# Side-chain swaps in a nanobody against TrpR YerC/YecD

The target is a TrpR YerC/YecD protein from Oscillospiraceae, possibly a single domain of it. The site spans helices and loops rich in charged side chains.

Target sequence: MIDRIKDSNTDKLAAGIVCIRTVEEAYRFLSDLCTISEITEMSKRLTAAEMLREGNTYNEIAEKTHLSTATITRVNRALRYGSDGYSMVLDRIGK

Starting nanobody: QVQLVESGGGLVQAGGSLRLSCAASGSISDIYSDGWYRQAPGKQRELVATIYRSGGTYYADSVKGRFTISRDNAKNTVYLQMNSLKPEDTAVYYCRHRQFGGERVATYWGQGTQVTVSS

Computed backbone of the complex, before any changes:
């Protein structure tokens, strides 16, 4: 997966993310880069990953986040078979 | 369904070393991650180190370079090697085991083992 998305442009995006040092800087970058809908969707997926790690059911997650079952399944597959990205971030922010 | 037993805690002088072990038994399934947490009196439990399914690791800033997490899959045992111990490392250390149980992640905690670092 990572090899399929890497190029000079996506490397630049990743470097931009890594240079952010504060929540305020993250909000500034996300608000310029993304629509409100895109930010909301990403935040819901992170919440779903957190809830899955806590043992919540798909129904509980759907009720809290309003994500589709298909999206929740995709998040769960990333947790199970992905690159540990959700896990690493959630651990670092104390969740 | 899964039982975790920590061992290796005790009293040690500052600068010393300890190795914690956490043996898992019972219905072990697809491992999600294993970790070590610690809790000092009157403080919240904090993450010390995690080892992921991929073999990747995470360490809290306060322990980087001093602690090493590892896992022996044949023994279903996770270890925390603690070197250059400081009085502020004094806490009850808990191992946490997470595995997949069907669609959901199941989380198990050990009973805790006391680590006391004297100055």
């Amino acid at each position: 997966m990572i090899d399929r998305i890497k190029d000079s442009n996506t490397d630049k995006l990743a470097a931009g993310i890594v240079c952010i040092r504060t929540v305020e800087e993250a909000y500034r970058f996300l608000s310029d880069l993304c629509t409100i809908s895109e930010i909301t969707e990403m935040s819901k997926r992170l919440t779903a990953a957190e809830m899955l790690r806590e043992g919540n059911t798909y129904n509980e997650i759907a009720e809290k986040t309003h994500l589709s079952t298909a999206t929740i399944t995709r998040v769960n597959r990333a947790l199970r078979y992905g690159s540990d990205g959700y896990s690493m971030v959630l651990d670092r922010i104390g969740k | 369904q899964v039982q975790l037993v920590e061992s290796g805690g005790g009293l040690v002088q500052a600068g010393g070393s300890l190795r914690l072990s956490c043996a898992a038994s019972g219905s072990i399934s697809d491992i999600y991650s294993d970790g070590w947490y610690r809790q000092a009196p009157g403080k919240q439990r904090e993450l010390v180190a995690t080892i992921y399914r991929s073999g990747g690791t995470y360490y809290a800033d306060s322990v980087k370079g001093r602690f090493t997490i590892s896992r022996d899959n044949a023994k279903n045992t996770v270890y925390l090697q603690m070197n250059s111990l400081k009085p502020e490392d004094t806490a009850v250390y808990y191992c946490r085991h997470r595995q997949f149980g069907g669609e959901r992640v199941a989380t198990y905690w050990g009973q805790g083992t006391q680590v006391t670092v004297s100055s």

All structures and binding outcomes here are computed, and none is measured. Numbering is sequential along each chain, with no antibody scheme. Residues are the binder's unless assigned to the target. Each step modifies the parent, the best design so far.

## Step 1: Y32R

In CDR1, Tyr32 rests against target Arg53 and Leu79 and hydrogen-bonds to target Ser87. Per the model, Y32R probably enhances recognition, and the variant becomes the parent. Arg32 has no lasting contact, while Tyr52 gains target Met88 and Glu103 leaves target Tyr58. These changes do not clearly explain the gain.

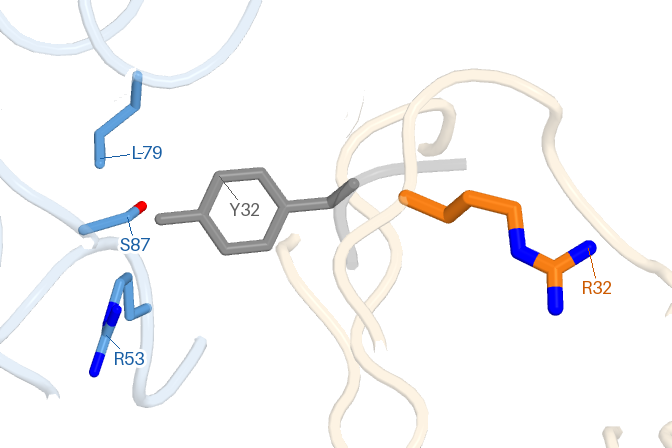
Y32R, old side chain gray and new orange, with target Arg53, Leu79 and Ser87 in blue. Only one of the repeated predictions is pictured each time, with dashes for its possible hydrogen bonds; only those that persist from model to model count as bonds in the text.

## Step 2: I31E, R104S, V105E

Ile31 lies against target Arg80 and Tyr81, Arg104 hydrogen-bonds to the target's Gly55 backbone, and Val105 meets target Leu52 and Arg53. The variant's predicted binding falls far below the parent's. No reliable pose emerges; placing charges at nonpolar contacts may be costly.

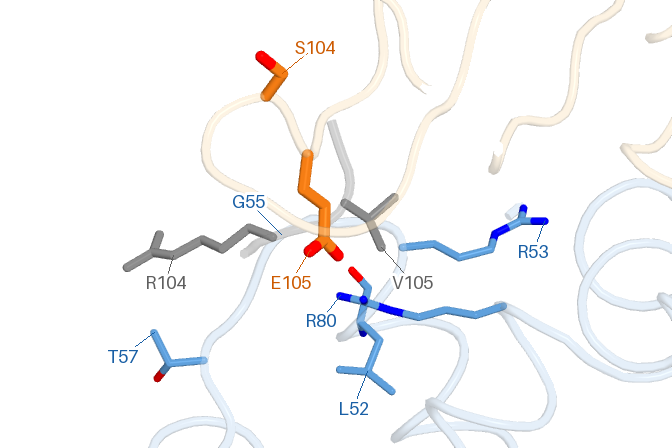
V105E and R104S overlaid on the parent's pose, near target Leu52, Arg53 and Gly55.

## Step 3: F100L

In CDR3, Phe100 covers target Leu79 and Arg80, its backbone hydrogen-bonding to the latter. The variant is predicted to bind far less strongly. Its placement is uncertain, suggesting that leucine cannot replace the broad aromatic face.

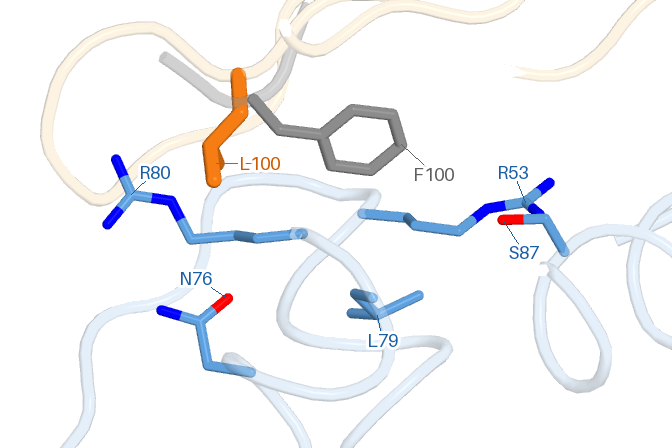
F100L beside target Asn76, Leu79 and Arg80.

## Step 4: G56S

Gly56 in CDR2 has no stable target partner. The computed effect on binding is about neutral, so the parent stays. Ser56 also lacks a partner, which may explain the tolerance. Arg32 gains target Leu79 and Asp84, while Ser54 loses its bond to that aspartate.

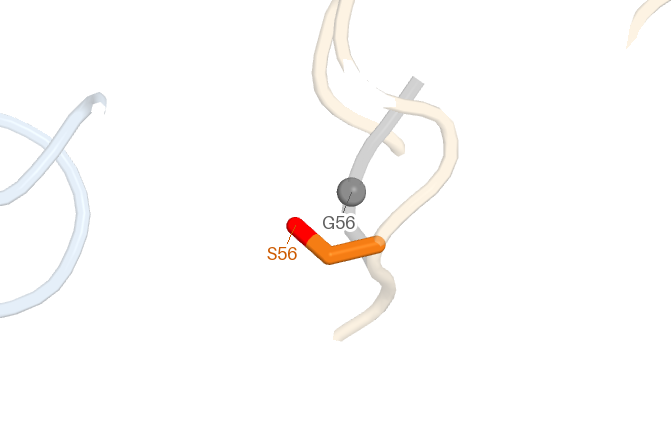
G56S, with no target residue near enough to draw.

## Step 5: Y52W, R53W, F100E

Tyr52 touches target Asp84, Ser87 and Met88 and hydrogen-bonds to target Asp91. Binder Arg53 engages target Arg80 through Gly82, and Phe100 covers target Leu79 and Arg80. The variant loses heavily on predicted affinity. It has no dependable pose, perhaps reflecting lost hydrogen bonds, crowding or the missing Phe100 ring.

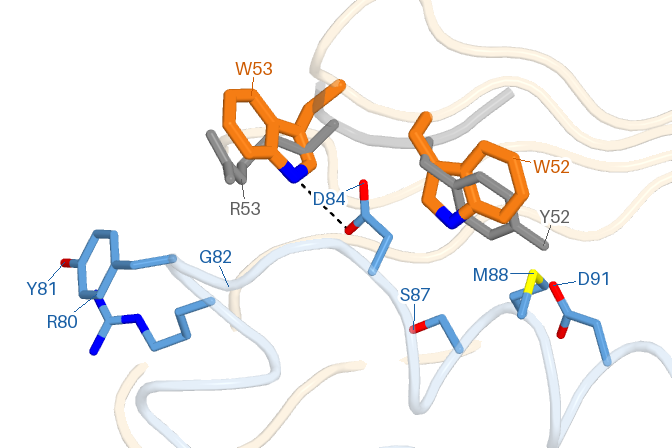
Y52W and R53W near target Arg80, Tyr81, Asp84 and Asp91.

## Step 6: I31F, G102L, V105L

Ile31 contacts target Arg80 and Tyr81, the Gly102 backbone bonds to target Arg80, and Val105 meets target Leu52 and Arg53. Per the model, these swaps probably impair recognition. Phe31 keeps only target Tyr81, Leu105 keeps only target Arg53, and Leu102 disengages. The larger side chains may fit less well.

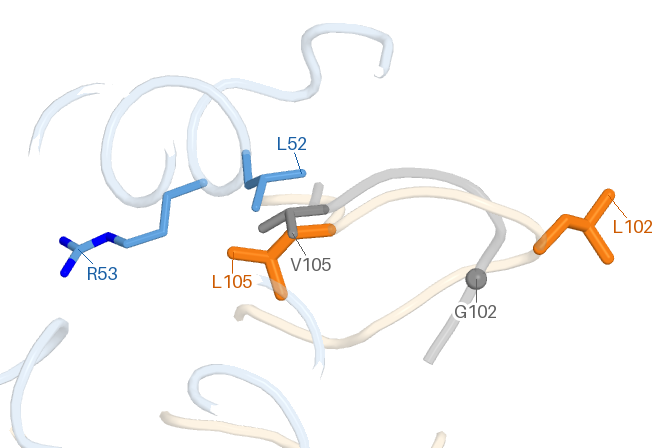
V105L and G102L with target Leu52 and Arg53.

## Step 7: G101R, G102I, T107S

Gly101 grazes target Arg80, the Gly102 backbone bonds to it, and Thr107 brushes target Arg53. Modelled binding roughly parallels that of the parent, which is retained. The Arg101 and Ile102 backbones bond to target Asn76, and Ile102 also to target Tyr58, possibly offsetting the lost bond.

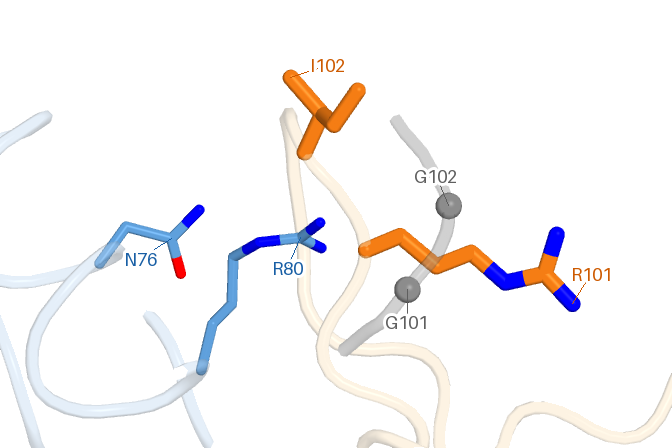
G102I and G101R near target Asn76 and Arg80, with the parent overlaid on the new pose.

## Step 8: Y52H, S54R, R98E

Tyr52 and Ser54 hydrogen-bond to target Asp91 and Asp84, respectively. Arg98 sits against the like-charged target Arg53 and forms a salt bridge with target Asp91. The variant is expected to bind much more weakly. No pose is convincing; losing both links to target Asp91 may outweigh any relief of repulsion.

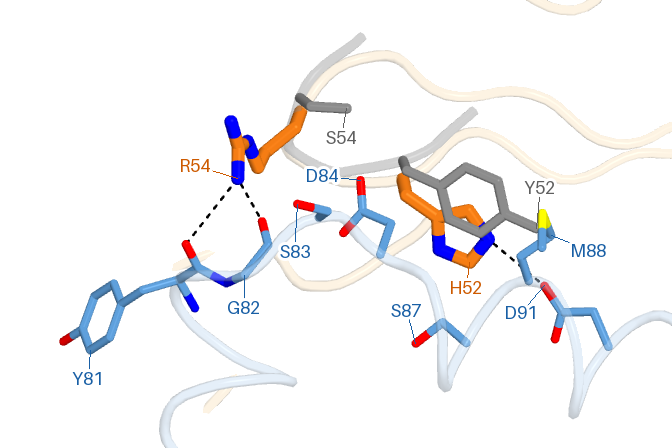
Y52H and S54R near target Gly82, Asp84 and Asp91.

## Step 9: S54K, Y58E, E103A

Ser54 bonds to target Asp84, binder Tyr58 leans on target Arg92, and Glu103 skims target Arg80. The computed effect on binding is a large reduction. The pose is unresolved, but replacing the Tyr58 ring with an acid near target Asp91 may contribute.

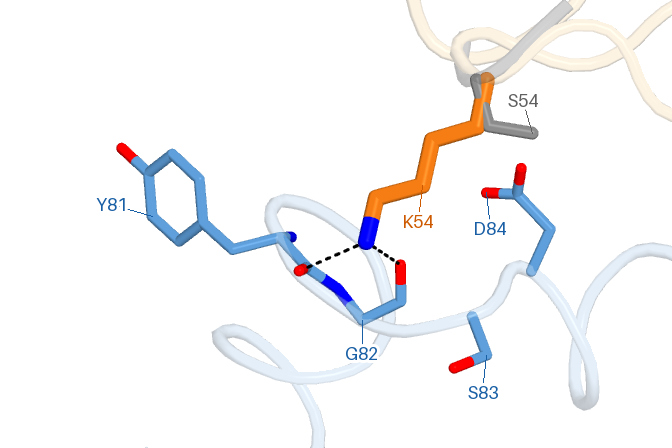
S54K beside target Tyr81 through Asp84.

## Step 10: S54G, E103H, R104G

Ser54 bonds to target Asp84 and Arg104 to the target's Gly55 backbone, while Glu103 grazes target Arg80. Against the parent, the variant loses badly on predicted affinity. It finds no clear placement. The glycines remove hydrogen-bonding side chains and may loosen the loops.

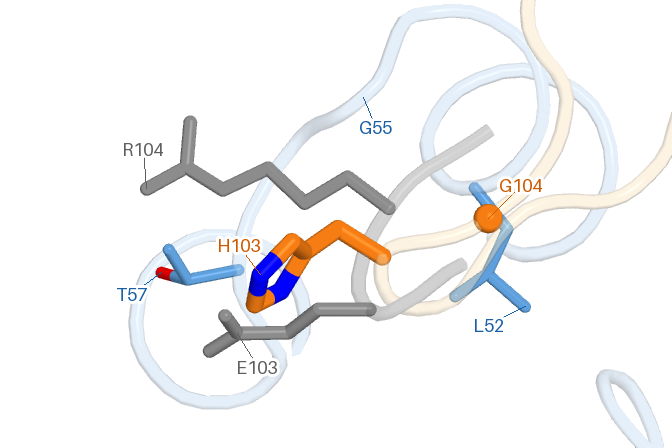
R104G and E103H with target Leu52, Gly55 and Thr57.

## Step 11: Y58W, R98W, F100Q

Binder Tyr58 meets target Arg92, Arg98 pairs with target Asp91, and Phe100 covers target Leu79 and Arg80. Per the model, these swaps probably impair recognition severely. Without a trustworthy pose, the lost salt bridge and phenyl ring are both plausible causes.

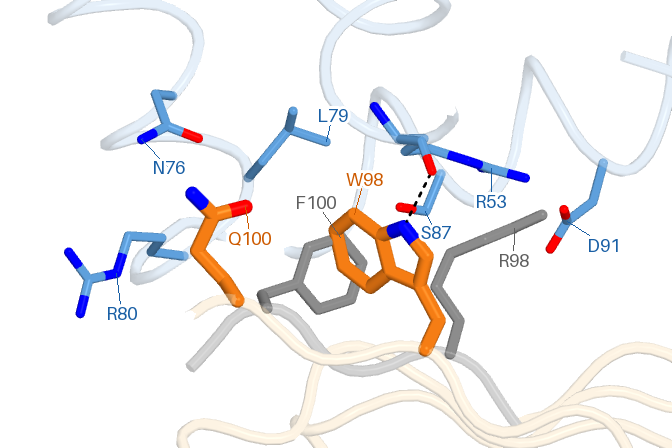
F100Q and R98W near target Arg53, Leu79, Arg80 and Asp91.

## Step 12: S54R, G56S, V105I

Ser54 bonds to target Asp84, Gly56 is unengaged, and Val105 touches target Leu52 and Arg53. The variant outperforms the parent in predicted binding and replaces it.

Arg54 bonds to the target's Gly82 backbone, Ser56 brushes target Asp84, and Ile105 adds target Leu79 to valine's contacts. Fuller nonpolar packing and the new bond may both help, though neither is isolated. S54R also appears in step 8, so it is not harmful in every setting.

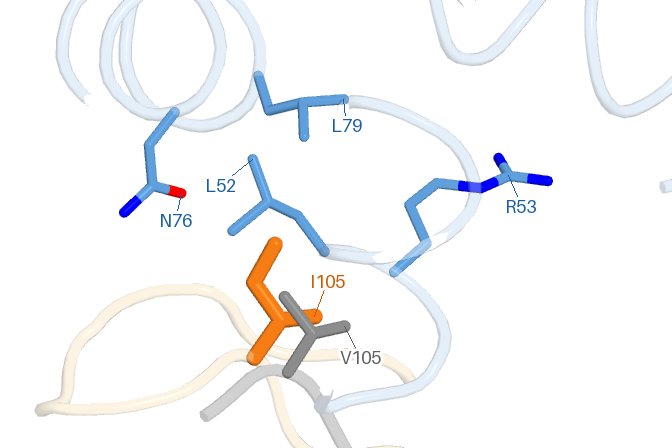
V105I among target Leu52, Arg53, Asn76 and Leu79.

## Step 13: T107A

Thr107 makes only glancing contact with target Arg53. The variant is predicted to bind less strongly than the new parent. Ala107 has no persistent contact, but so small a change hardly explains the decline.

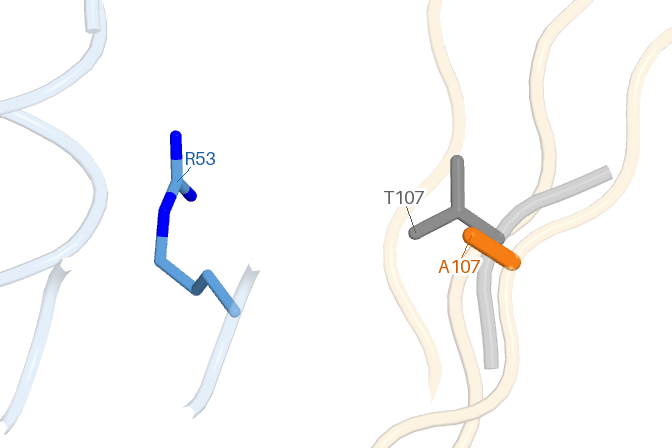
T107A beside target Arg53.

## Step 14: Y52H

Tyr52 lies across target Asp84, Ser87, Met88 and Asp91, hydrogen-bonding to the last. The modelled effect on binding is a steep reduction. His52 retains only target Asp84 and Ser87, probably because it is too short to span the patch. Arg96 also approaches the like-charged target Arg53.

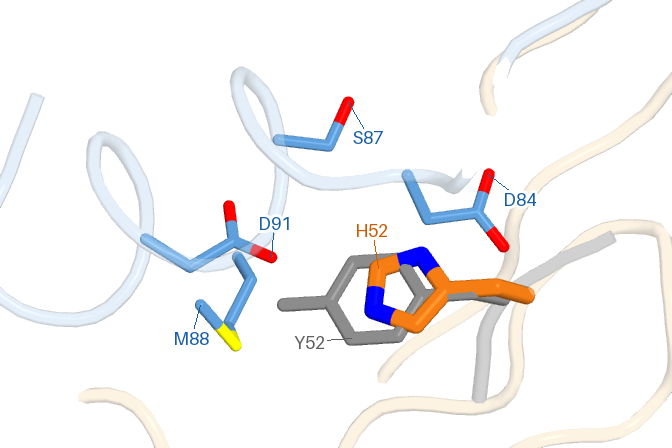
Y52H against target Asp84, Ser87, Met88 and Asp91.

## Step 15: Y52F, R96F, I105V

Tyr52 bonds to target Asp91, which Arg96 grazes, and Ile105 meets target Leu52, Arg53 and Leu79. The variant loses by a wide margin on computed affinity. Phe52 gives up target Ser87 and Asp91, Val105 loses both target leucines, and Phe96 remains marginal. The missing hydroxyl and reduced packing may share the blame.

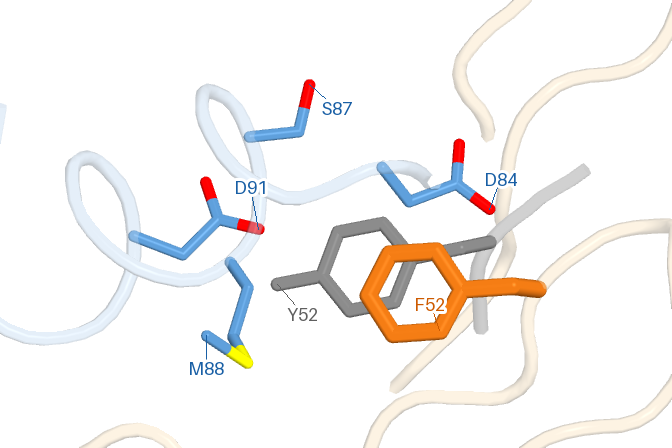
Y52F with target Asp84, Ser87, Met88 and Asp91.

## Step 16: Y52W, F100P, G102R

Tyr52 bonds to target Asp91, Phe100 covers target Leu79, and the Phe100 and Gly102 backbones bond to target Arg80. Per the model, recognition probably suffers greatly. All those contacts disappear, although Gly101 picks up a bond to target Arg80. Tryptophan's bulk seems no substitute for a well-placed hydroxyl.

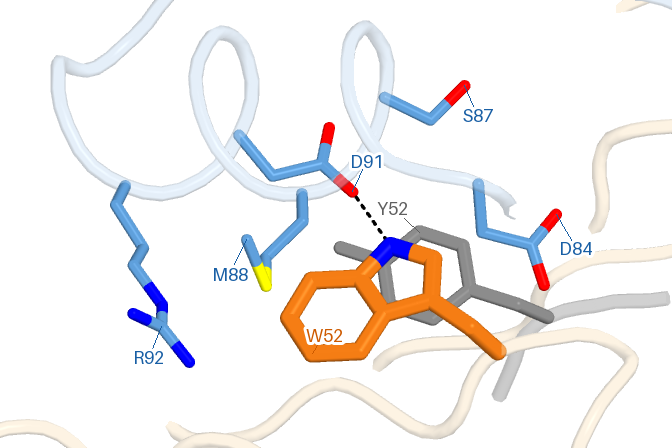
Y52W near target Asp84, Met88, Asp91 and Arg92.

## Step 17: D34E, A106I, T107A

Asp34 and Ala106 have no regular partners, and Thr107 brushes target Arg53. The variant underperforms the parent in predicted binding. None of the new side chains engages the target, so the effect may be indirect: Ile31 leaves target Arg80 and Tyr81 as Asp30 and Arg32 take up that arginine.

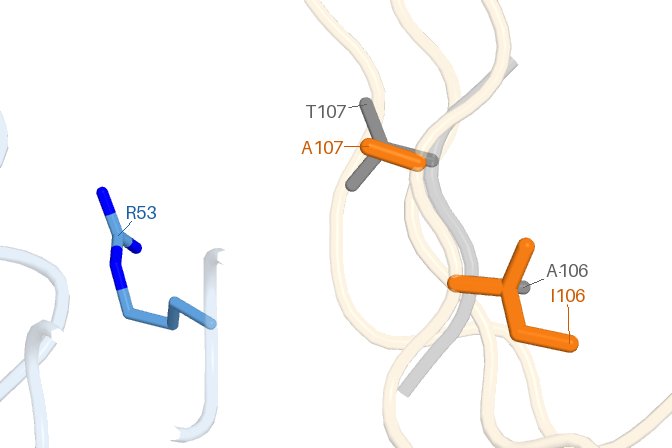
T107A and A106I with target Arg53.

## Step 18: Y52P, F100M, G102Y

Tyr52 spans the target's Asp84 to Asp91 patch, while Phe100 and Gly102 hold target Arg80. The variant is expected to bind less strongly. The pose shifts, Pro52 and Tyr102 sit idle, and Met100 touches only target Arg80. New hydrogen bonds, including Ser33 to target Asp91, may cushion the loss.

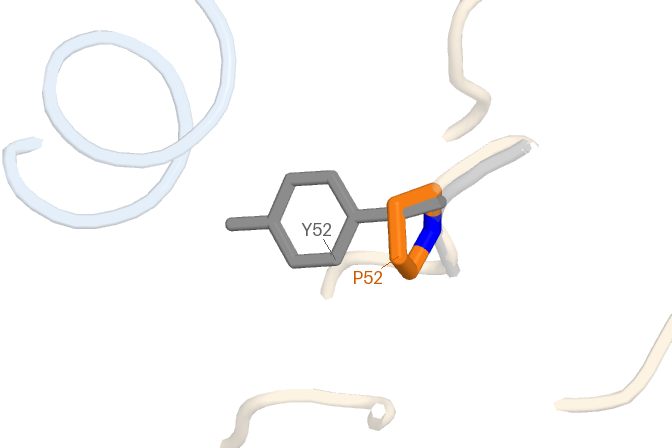
Y52P with the parent overlaid on the new pose and no target residue within drawing range.

## Step 19: R32Y, A106I, T107A

Arg32 and Ala106 lack stable contacts, and Thr107 skims target Arg53. Against the parent, the variant wins on predicted affinity and is kept.

The pose shifts, with Tyr32 resting on target Arg53 and Leu79 and hydrogen-bonding to target Arg53 and Ser87. Asp30 forms a salt bridge with target Arg80 as Ile31 lets go. Ile106 and Ala107 make no lasting contact. Their loss alongside D34E in step 17 points toward Tyr32, yet removing that tyrosine helps in step 1, so its value probably depends on the other swaps.

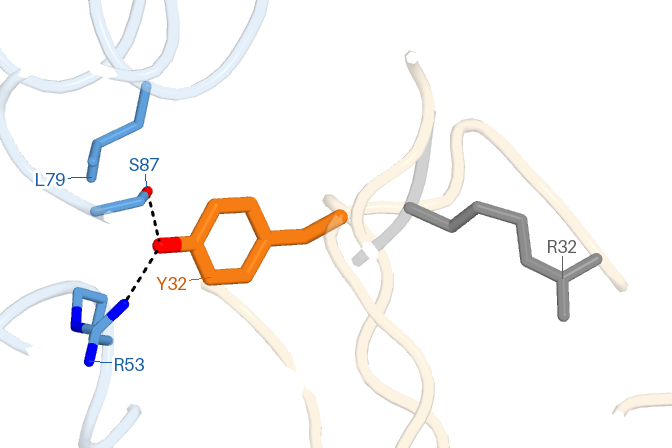
R32Y beside target Arg53, Leu79 and Ser87.

## What the target wants

The step 19 variant is the best overall, with far better predicted binding than the start. It carries S54R, G56S, V105I, A106I and T107A.

Final nanobody: QVQLVESGGGLVQAGGSLRLSCAASGSISDIYSDGWYRQAPGKQRELVATIYRRGSTYYADSVKGRFTISRDNAKNTVYLQMNSLKPEDTAVYYCRHRQFGGERIIAYWGQGTQVTVSS

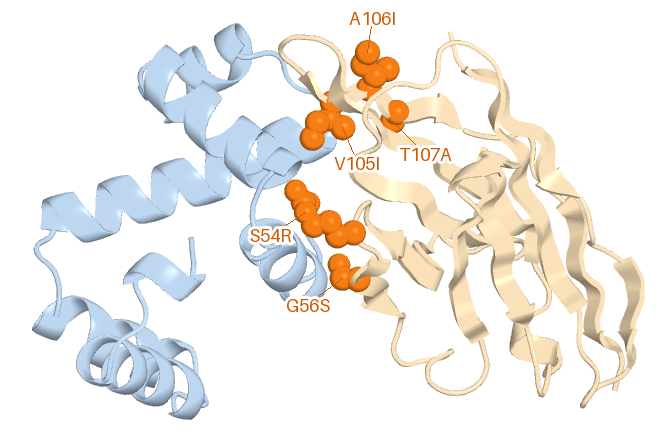
The final complex, target pale blue and binder pale orange, with side chains that differ from the start as orange spheres.

The predictions most clearly favor Tyr52, whose hydroxyl can reach target Asp91, and Phe100, whose ring covers target Leu79 and Arg80. Every variant replacing either fares worse, including single swaps.

Evidence from combined swaps favors a branched nonpolar isoleucine at 105 beside target Leu52, and hydrogen-bond donors at 53, 54 and 56 facing target Arg80 through Asp84, where Arg54 also ends with a salt bridge. It supports keeping Arg98, and binder Tyr58 against target Arg92. Tyrosine at 32 suits the final setting.

The predictions argue against acids in place of packing residues, glycines in place of hydrogen-bonding side chains, and extra bulk at 102, which at best ties. They also favor judging positions 32, 54 and 107 in context, since the same side chain there can accompany either outcome.